# Fitting a nanobody to a STAS domain, swap by swap

A tryptophan sits on a helix near the end of our target, a STAS domain-containing protein. Its broad ring offers both a surface to pack against and a hydrogen bond donor.

The target: MEIPTIRMRLLAEAPSRLWMAAGGTLGVTTQRQLRQWLHDHAEDGYRKFFLDLRELRCADGALAGELCALFPRIADARFHLIGAPDRIRDCVIGDERFTLHTAPDTAWWQWAHGS

The starting nanobody: QVQLVESGGGSVQAGGSLRLSCVASGDTFSISAMGWFRQAPGKEREGVAALYKRDGSTYYADSVKGRFTVSLDNAKNTVYLQMNSLKPEDTALYYCAALVFIDYDGGPLAPKTYWGQGTQVTVSA

Computed backbone of the complex, before any changes:
């Protein structure tokens, strides 16, 4: 039996925006690690989050309420999710702070402005 | 490394047309996308149009759809922006941009954007 692990890599940053990749499995502990990472960066002033989630999975034990609480609830924050798992996509449907991408090149257009 | 040089900017009256060109040089084989961005005085830079080499698809800002066309000549490493039915709100410094993804050890790829110096477009009422 393997304990879920998560990998988080900050790949690029610019004033108030960041691009990170997350891979591995979201279970109880790793959901909290990702949530904390996102909240810490929001507290540091980041407001545009480009998240490459193509290598991320949700474990069977992942709780829906915790998955929907991953993202800082800040009105002017914007989240660009690349390849998000279905359970995360389900949490953000209809929330205008989120934009869903299937590939990273389509997210580039929003990333590139201002820099 | 990639270098980008824009040309074709200028002054026109509303309703006019301009064609911008951007020539890429250097490691152009690594370019994944090219596009056009603009910055009006006192405003943040915004995306105008992009072309993705993976599938040739294009993307446009809502404010320019139907008026602007982005295209690529691979043989010349040149991206174009055809701007028709120009409006005073199109006045801006237009930048060419190119996307390269950097591979750091077979892990996730990092985006890097190369920018040109910009070409001015001015549209009079």
């Amino acid at each position: 039996m393997e304990i879920p692990t998560i990998r988080m890599r900050l790949l690029a940053e610019a004033p108030s925006r960041l691009w990170m990749a997350a891979g591995g499995t979201l279970g109880v502990t790793t959901q909290r690690q990702l949530r904390q990472w996102l909240h810490d960066h929001a507290e540091d002033g980041y407001r545009k989050f480009f998240l490459d989630l193509r290598e991320l999975r949700c474990a069977d034990g992942a709780l829906a309420g915790e998955l929907c609480a991953l993202f800082p609830r800040i009105a002017d924050a914007r989240f660009h999710l690349i390849g998000a798992p279905d359970r995360i996509r389900d949490c953000v449907i209809g929330d205008e702070r989120f934009t869903l991408h299937t590939a990273p090149d389509t997210a580039w257009w929003q990333w590139a402005h201002g820099s | 490394q990639v270098q980008l040089v824009e040309s074709g900017g200028g002054s026109v009256q509303a309703g006019g047309s301009l064609r911008l060109s951007c020539v890429a040089s250097g490691d152009t084989f690594s370019i994944s996308a090219m596009g056009w961005f603009r910055q009006a005085p006192g405003k943040e830079r915004e995306g105008v149009a992009a072309l993705y080499k993976r599938d040739g698809s294009t993307y446009y800002a809502d404010s320019v759809k139907g008026r602007f066309t982005v295209s690529l000549d691979n043989a010349k490493n040149t991206v174009y922006l055809q701007m028709n039915s120009l409006k005073p709100e199109d006045t801006a410094l237009y930048y060419c941009a190119a996307l390269v993804f950097i591979d750091y050890d077979g892990g996730p790829l990092a985006p890097k954007t190369y920018w040109g110096q910009g070409t001015q477009v001015t549209v009079s009422a």

That tryptophan is the target's Trp108. Numbering runs sequentially along each chain, without an antibody scheme, and every swap is in the binder. All structures and binding effects here are computed, and none has been tested experimentally.

## Variant 1

Q: Binder Gly35 (CDR1) grazes target Trp108. In CDR2, Arg54 forms a salt bridge with target Asp105 and Tyr59 brushes target Trp109. Would you expect Gly35Leu + Arg54Gln + Tyr59Arg to bind more strongly or more weakly?

A: Much more weakly, by prediction, with no reliable pose. Crowding at position 35 or the lost charge at 54 could be responsible.

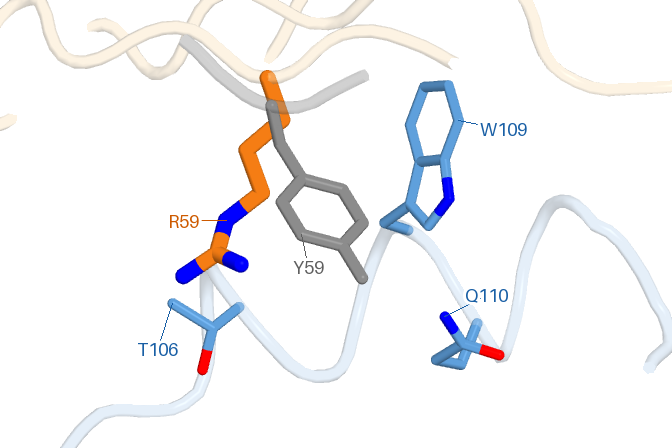
Tyr59Arg beside target Thr106 and Trp109, with the old side chain gray, the new one orange and target residues blue. Only one of the repeated predictions is pictured each time, with dashes for its possible hydrogen bonds; the text counts only contacts that most of the models share.

## Variant 2

Q: In CDR3, Ala97, Leu99 and Phe101 together cover target Pro104, Asp105 and Trp108. Is predicted binding impaired by Ala97Val + Leu99Ile + Phe101Asn?

A: Yes, severely, and no convincing complex forms. Asparagine probably replaces an aromatic ring poorly, though the branched side chains may also misfit.

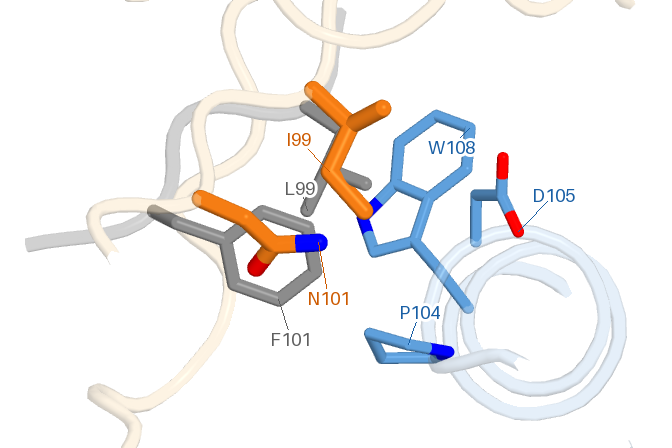
Leu99Ile and Phe101Asn near target Pro104, Asp105 and Trp108.

## Variant 3

Q: Binder Arg54 pairs with target Asp105, while Tyr59 and CDR3's Leu109 skim target Trp109 and Leu11, respectively. Would ordering Arg54Lys + Tyr59Arg + Leu109Val give me a better predicted binder?

A: No, a roughly equivalent one. Lys54 loses the salt bridge, but Arg59 lies against target Trp109 and hydrogen bonds to the target's Thr106 backbone, perhaps compensating. The starting design stays.

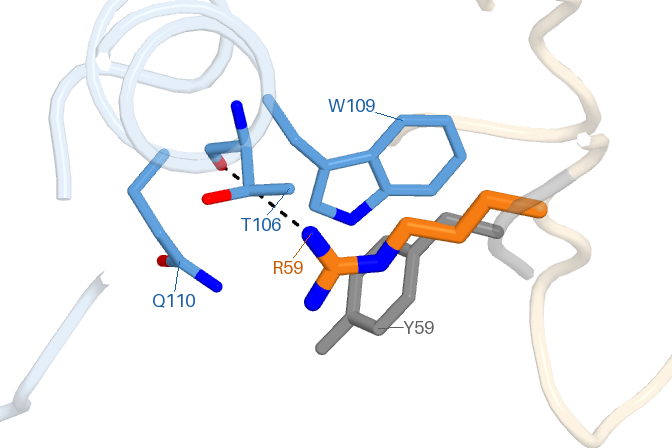
Tyr59Arg with target Thr106, Trp109 and Gln110.

## Variant 4

Q: Binder Tyr52 (CDR2) hydrogen bonds to the target's Asp105 backbone, Leu99 rests on target Asp105 and Trp108, and Tyr104 (CDR3) has no steady partner. True or false: Tyr52Phe + Leu99Gly + Tyr104Asp would outperform the starting design in the model.

A: True, and it becomes the best design so far. Phe52 gives up the hydrogen bond but reaches target Trp109, while Asp104 finds no partner. Binder Phe101 now meets target Trp108, possibly using room that Leu99 vacates.

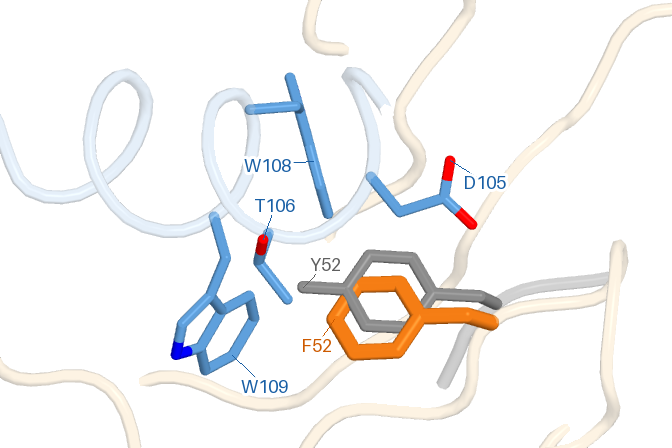
Tyr52Phe among target Asp105, Thr106, Trp108 and Trp109.

## Variant 5

Q: Binder Ala50 (CDR2) touches target Trp109, Arg54 pairs with target Asp105, and Thr113 (CDR3) hydrogen bonds to target Trp108. Predicted gain, loss or no change from Ala50Ile + Arg54Asn + Thr113Val?

A: A large loss, with no dependable pose. The swaps remove a charge and a hydroxyl while adding bulk, and any of these might matter.

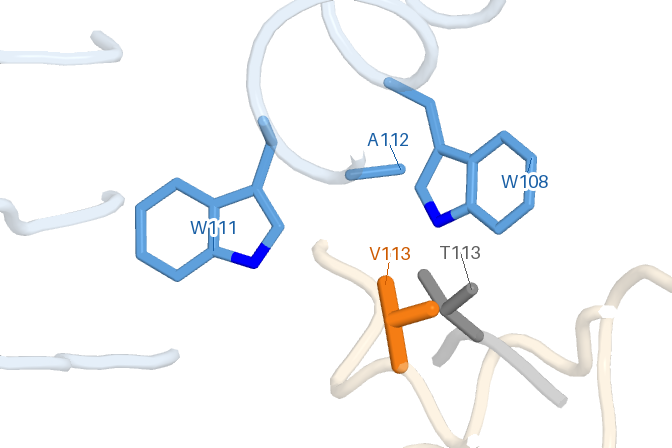
Thr113Val near target Trp108, Trp111 and Ala112.

## Variant 6

Q: Binder Ala33 (CDR1) sits against target Trp108, Ala98 (CDR3) grazes it, and Phe52 covers target Asp105, Thr106 and Trp109. I'm curious: does Ala33Met + Phe52His + Ala98Tyr leave the target bound more firmly in the model?

A: No, far less firmly, and the placement is uncertain. Large replacements for the alanines may crowd the target's tryptophan.

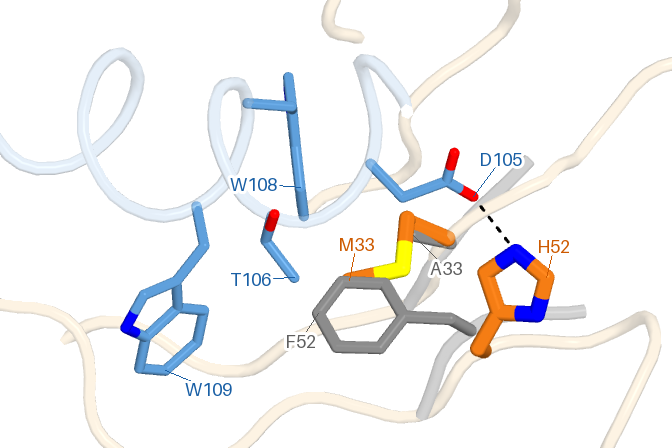
Phe52His and Ala33Met beside target Asp105, Trp108 and Trp109.

## Variant 7

Q: In CDR3, Phe101 contacts target Pro104, Asp105 and Trp108; Pro108 contacts target Ala21, Asp52 and Glu55; and Pro111 contacts target Trp19 and Trp111. Is Phe101His + Pro108Tyr + Pro111Val a stronger or weaker predicted binder?

A: Far weaker, without a credible pose. Replacing both prolines may loosen the loop, and histidine is more polar than phenylalanine.

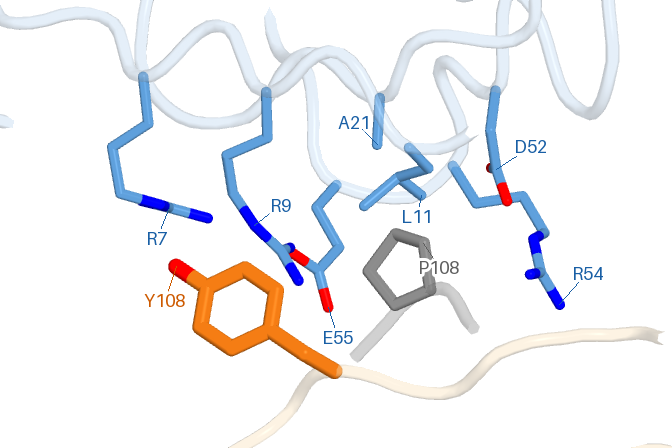
Pro108Tyr, laid onto the earlier design's pose, near target Ala21, Asp52 and Glu55.

## Variant 8

Q: Binder Ala33 meets target Trp108, Phe52 spans target Asp105, Thr106 and Trp109, and Gly106 (CDR3) skims target Glu55. Is modelled binding impaired by Ala33Ser + Phe52Arg + Gly106Ala?

A: Yes, it is impaired. Arg52 forms a salt bridge with target Asp105 but leaves target Thr106 and Trp109, apparently a poor trade. Ser33 keeps the alanine's contact.

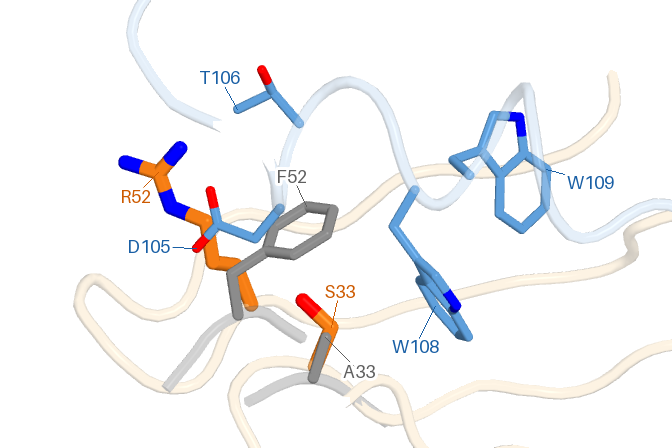
Phe52Arg and Ala33Ser by target Asp105, Trp108 and Trp109.

## Variant 9

Q: Binder Phe52 lies on the target helix, Leu109 brushes target Leu11 and Trp19, and Pro111 rests on target Trp19 and Trp111. Would ordering Phe52Leu + Leu109Ile + Pro111Asn give me a better predicted binder?

A: No, a much worse one that finds no clear pose. Flat rings may suit these tryptophans better than the replacements do.

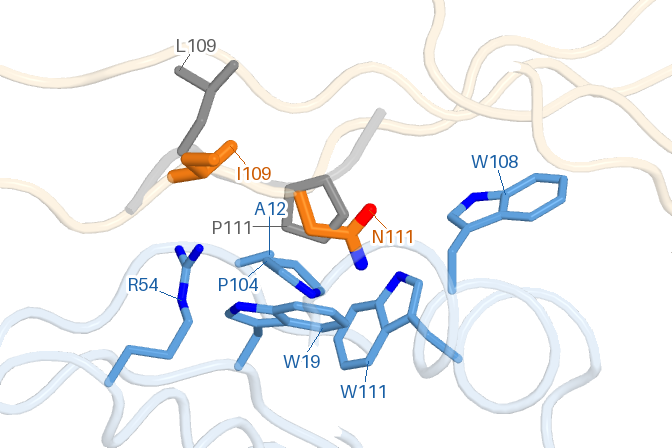
Pro111Asn and Leu109Ile near target Ala12, Trp19 and Trp111.

## Variant 10

Q: Binder Gly107 (CDR3) only grazes target Glu55. True or false: Gly107Tyr is predicted to outperform the best design so far.

A: False, it underperforms. Tyr107 finds no steady partner, and neighboring Pro108 loses target Glu55. The ring may disturb the loop while offering nothing in return.

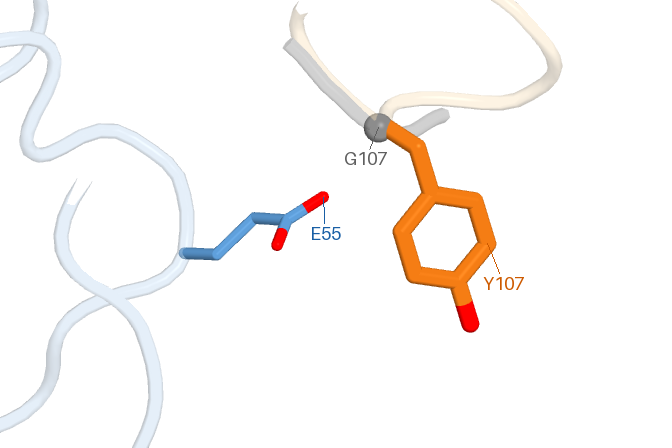
Gly107Tyr and target Glu55.

## Variant 11

Q: Binder Tyr59 touches target Trp109, Gly106 skims target Glu55, and Pro111 meets target Trp19 and Trp111. Computed gain, loss or no change from Tyr59Leu + Gly106Ile + Pro111Tyr?

A: A large loss. Leu59 keeps target Trp109 and Tyr111 contacts target Leu11 and Trp19, but the pose shifts and binder Pro108 loses its partners. Added bulk probably displaces CDR3.

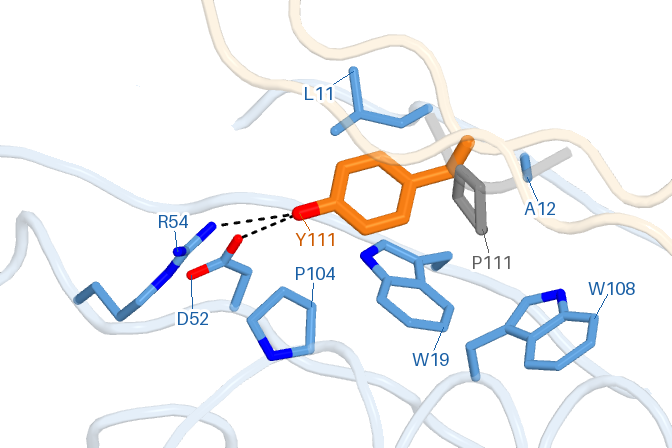
Pro111Tyr with target Leu11, Ala12 and Trp19.

## Variant 12

Q: Binder Arg54 pairs with target Asp105, Pro108 touches target Ala21, Asp52 and Glu55, and Thr113 hydrogen bonds to target Trp108. Does the model have Arg54Ser + Pro108Ile + Thr113Asp holding the target more firmly?

A: No, much less firmly, with no trustworthy pose. Losing the salt bridge and placing a negative charge against a tryptophan are both plausible causes.

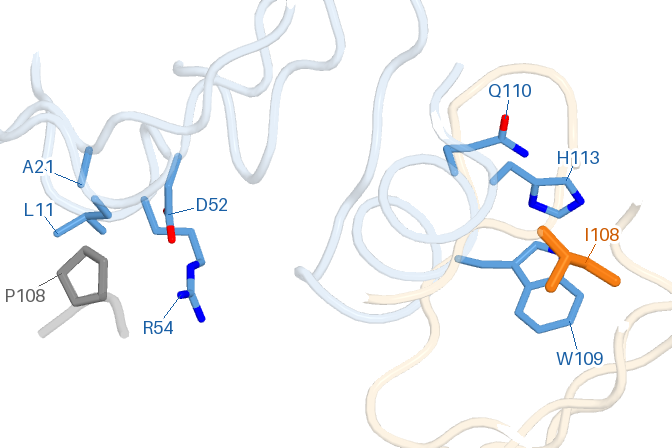
Pro108Ile, laid onto the earlier design's pose, with target Leu11, Ala21 and Asp52.

## Variant 13

Q: Binder Phe52 covers target Asp105, Thr106 and Trp109. Would you call Phe52Arg alone a stronger or weaker predicted binder?

A: Much weaker. Arg52 touches only target Asp105, binder Arg54 loses its salt bridge, and binder Tyr59 leaves target Trp109. The ring likely supports its neighbors too. The contacts don't fully explain why variant 8 suffers less.

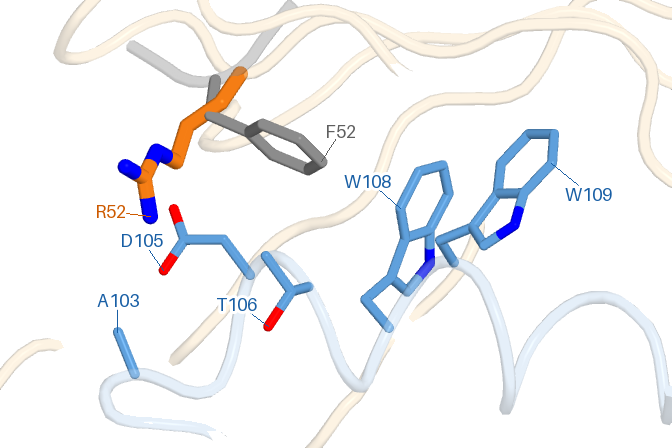
Phe52Arg near target Asp105, Thr106 and Trp109.

## Variant 14

Q: Binder Gly106 brushes target Glu55, Ala110 (CDR3) rests on target Leu11, and Thr113 hydrogen bonds to target Trp108. Is predicted binding impaired by Gly106Asp + Ala110Gly + Thr113Ile?

A: Yes, badly, despite a new backbone hydrogen bond between Asp106 and target Arg9. Gly110 only skims Leu11, and Ile113 touches Trp108 without a hydrogen bond. Those losses seem to dominate.

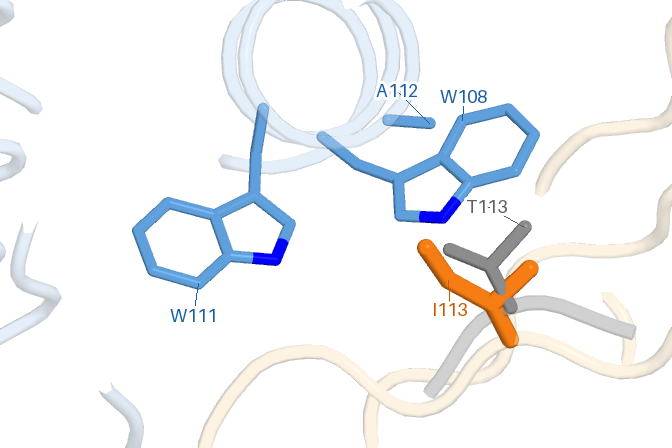
Thr113Ile beside target Trp108, Trp111 and Ala112.

## Variant 15

Q: Binder Gly99 grazes target Trp108, Thr113 hydrogen bonds to it, and Ala110 touches target Leu11. Would ordering Gly99Leu + Ala110Gly + Thr113Ala get me a better predicted binder?

A: No, a far worse one, with no settled pose. As in variant 14, position 110 loses its methyl and 113 its hydroxyl. Restoring Leu99 may add crowding.

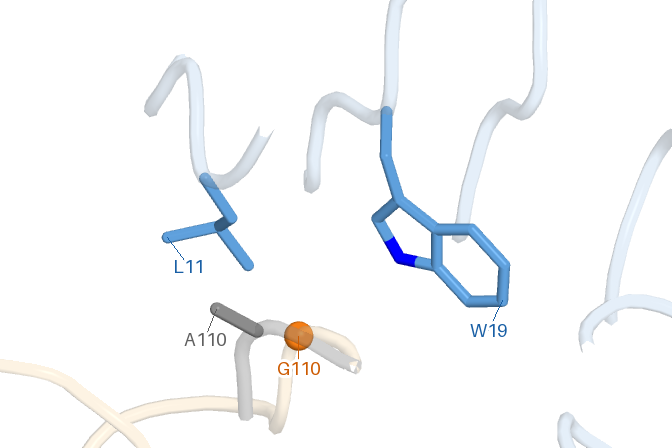
Ala110Gly near target Leu11 and Trp19.

## Variant 16

Q: Binder Ala110 rests on Leu11, in a target strand. True or false: Ala110Ile would outperform the best design so far in the model.

A: True, and the swap is carried forward. Ile110 keeps that contact, binder Phe101 reaches target Trp19, and binder Pro108 trades target Asp52 and Glu55 for Arg9 and Leu11. The larger hydrophobic side chain probably seats CDR3 better on the strands.

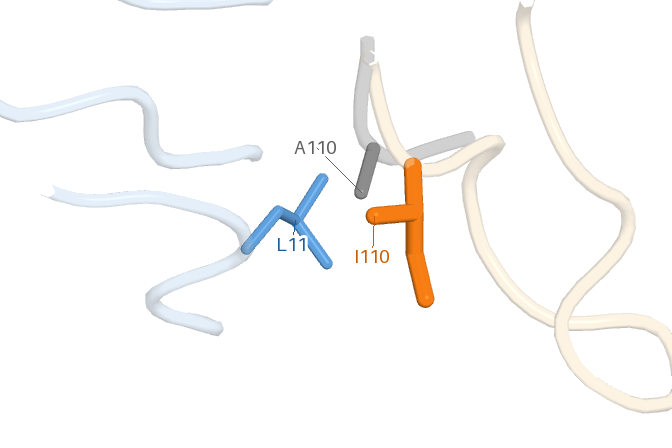
Ala110Ile against target Leu11.

## Variant 17

Q: Binder Phe52 covers target Asp105, Thr106 and Trp109, Pro108 contacts target Arg9, Leu11 and Ala21, and Lys112 (CDR3) skims target Trp108. Predicted gain, loss or no change from Phe52Tyr + Pro108Ala + Lys112Val?

A: A large loss. Tyr52 hydrogen bonds to the target backbone but gives up Trp109, and Ala108 retains only target Leu11. The hydrogen bonding apparently cannot repay the lost packing.

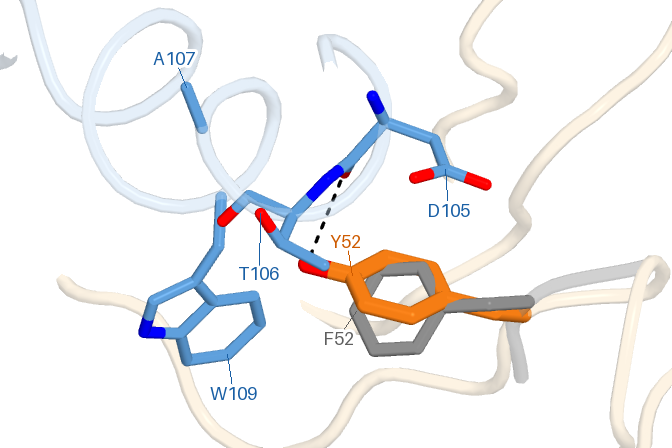
Phe52Tyr with target Asp105, Thr106 and Trp109.

## Variant 18

Q: Binder Gly99 grazes target Trp108, Gly107 brushes target Arg9, and Pro108 contacts target Arg9, Leu11 and Ala21. Do you expect Gly99Ala + Gly107Leu + Pro108Gly to hold the target more firmly?

A: Yes, more firmly by prediction, so these swaps stay. Ala99 settles against target Trp108, Leu107 lies along target Arg9, and binder Asp104 reaches target Leu11. Gly108 makes little contact, but its flexibility may let its neighbors fit.

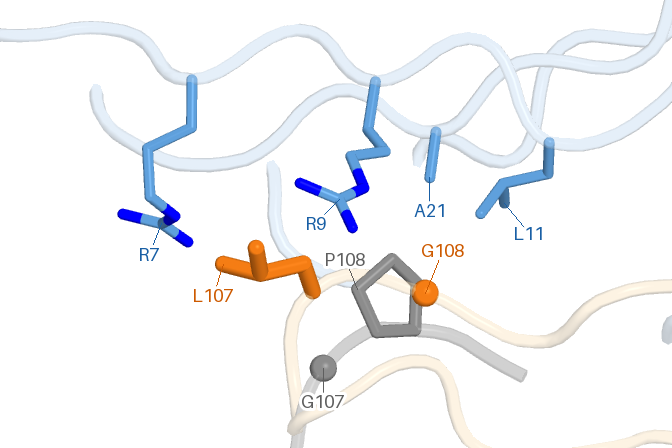
Pro108Gly and Gly107Leu near target Arg9, Leu11 and Ala21.

## What this target wants

Variant 18 is the best design overall, predicted to bind far better than the start. It carries Tyr52Phe + Leu99Ala + Tyr104Asp + Gly107Leu + Pro108Gly + Ala110Ile.

Its sequence: QVQLVESGGGSVQAGGSLRLSCVASGDTFSISAMGWFRQAPGKEREGVAALFKRDGSTYYADSVKGRFTVSLDNAKNTVYLQMNSLKPEDTALYYCAAAVFIDDDGLGLIPKTYWGQGTQVTVSA

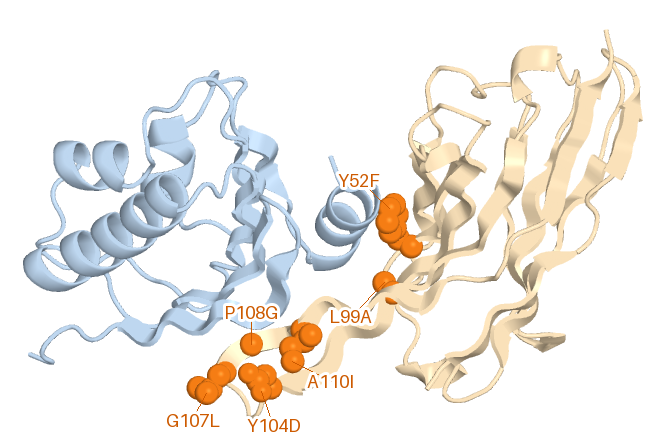
The final complex, with the target pale blue, the binder pale orange and side chains that differ from the start as orange spheres.

On the target helix, the predictions favor surrounding Trp108 with small binder residues (Ala33, Ala97, Ala99), the ring of Phe101 and a hydrogen bond from Thr113. Target Trp109 takes binder Phe37, Ala50, Phe52 and Tyr59, while target Asp105 pairs with binder Arg54.

On the strands, they favor hydrophobic contact: binder Ile110 on target Leu11, and binder Pro111 on target Ala12 and Trp19. Target Arg9 accepts both packing from binder Leu107 and, in the final model, a salt bridge from binder Asp104.

The clearest evidence comes from single swaps, which favor isoleucine over alanine at binder position 110 and argue against arginine at 52 and tyrosine at 107. Grouped swaps suggest, less certainly, that a design should avoid crowding target Trp108, replacing binder Phe101, Pro111 or Thr113, or giving up hydrophobic packing for a new polar contact.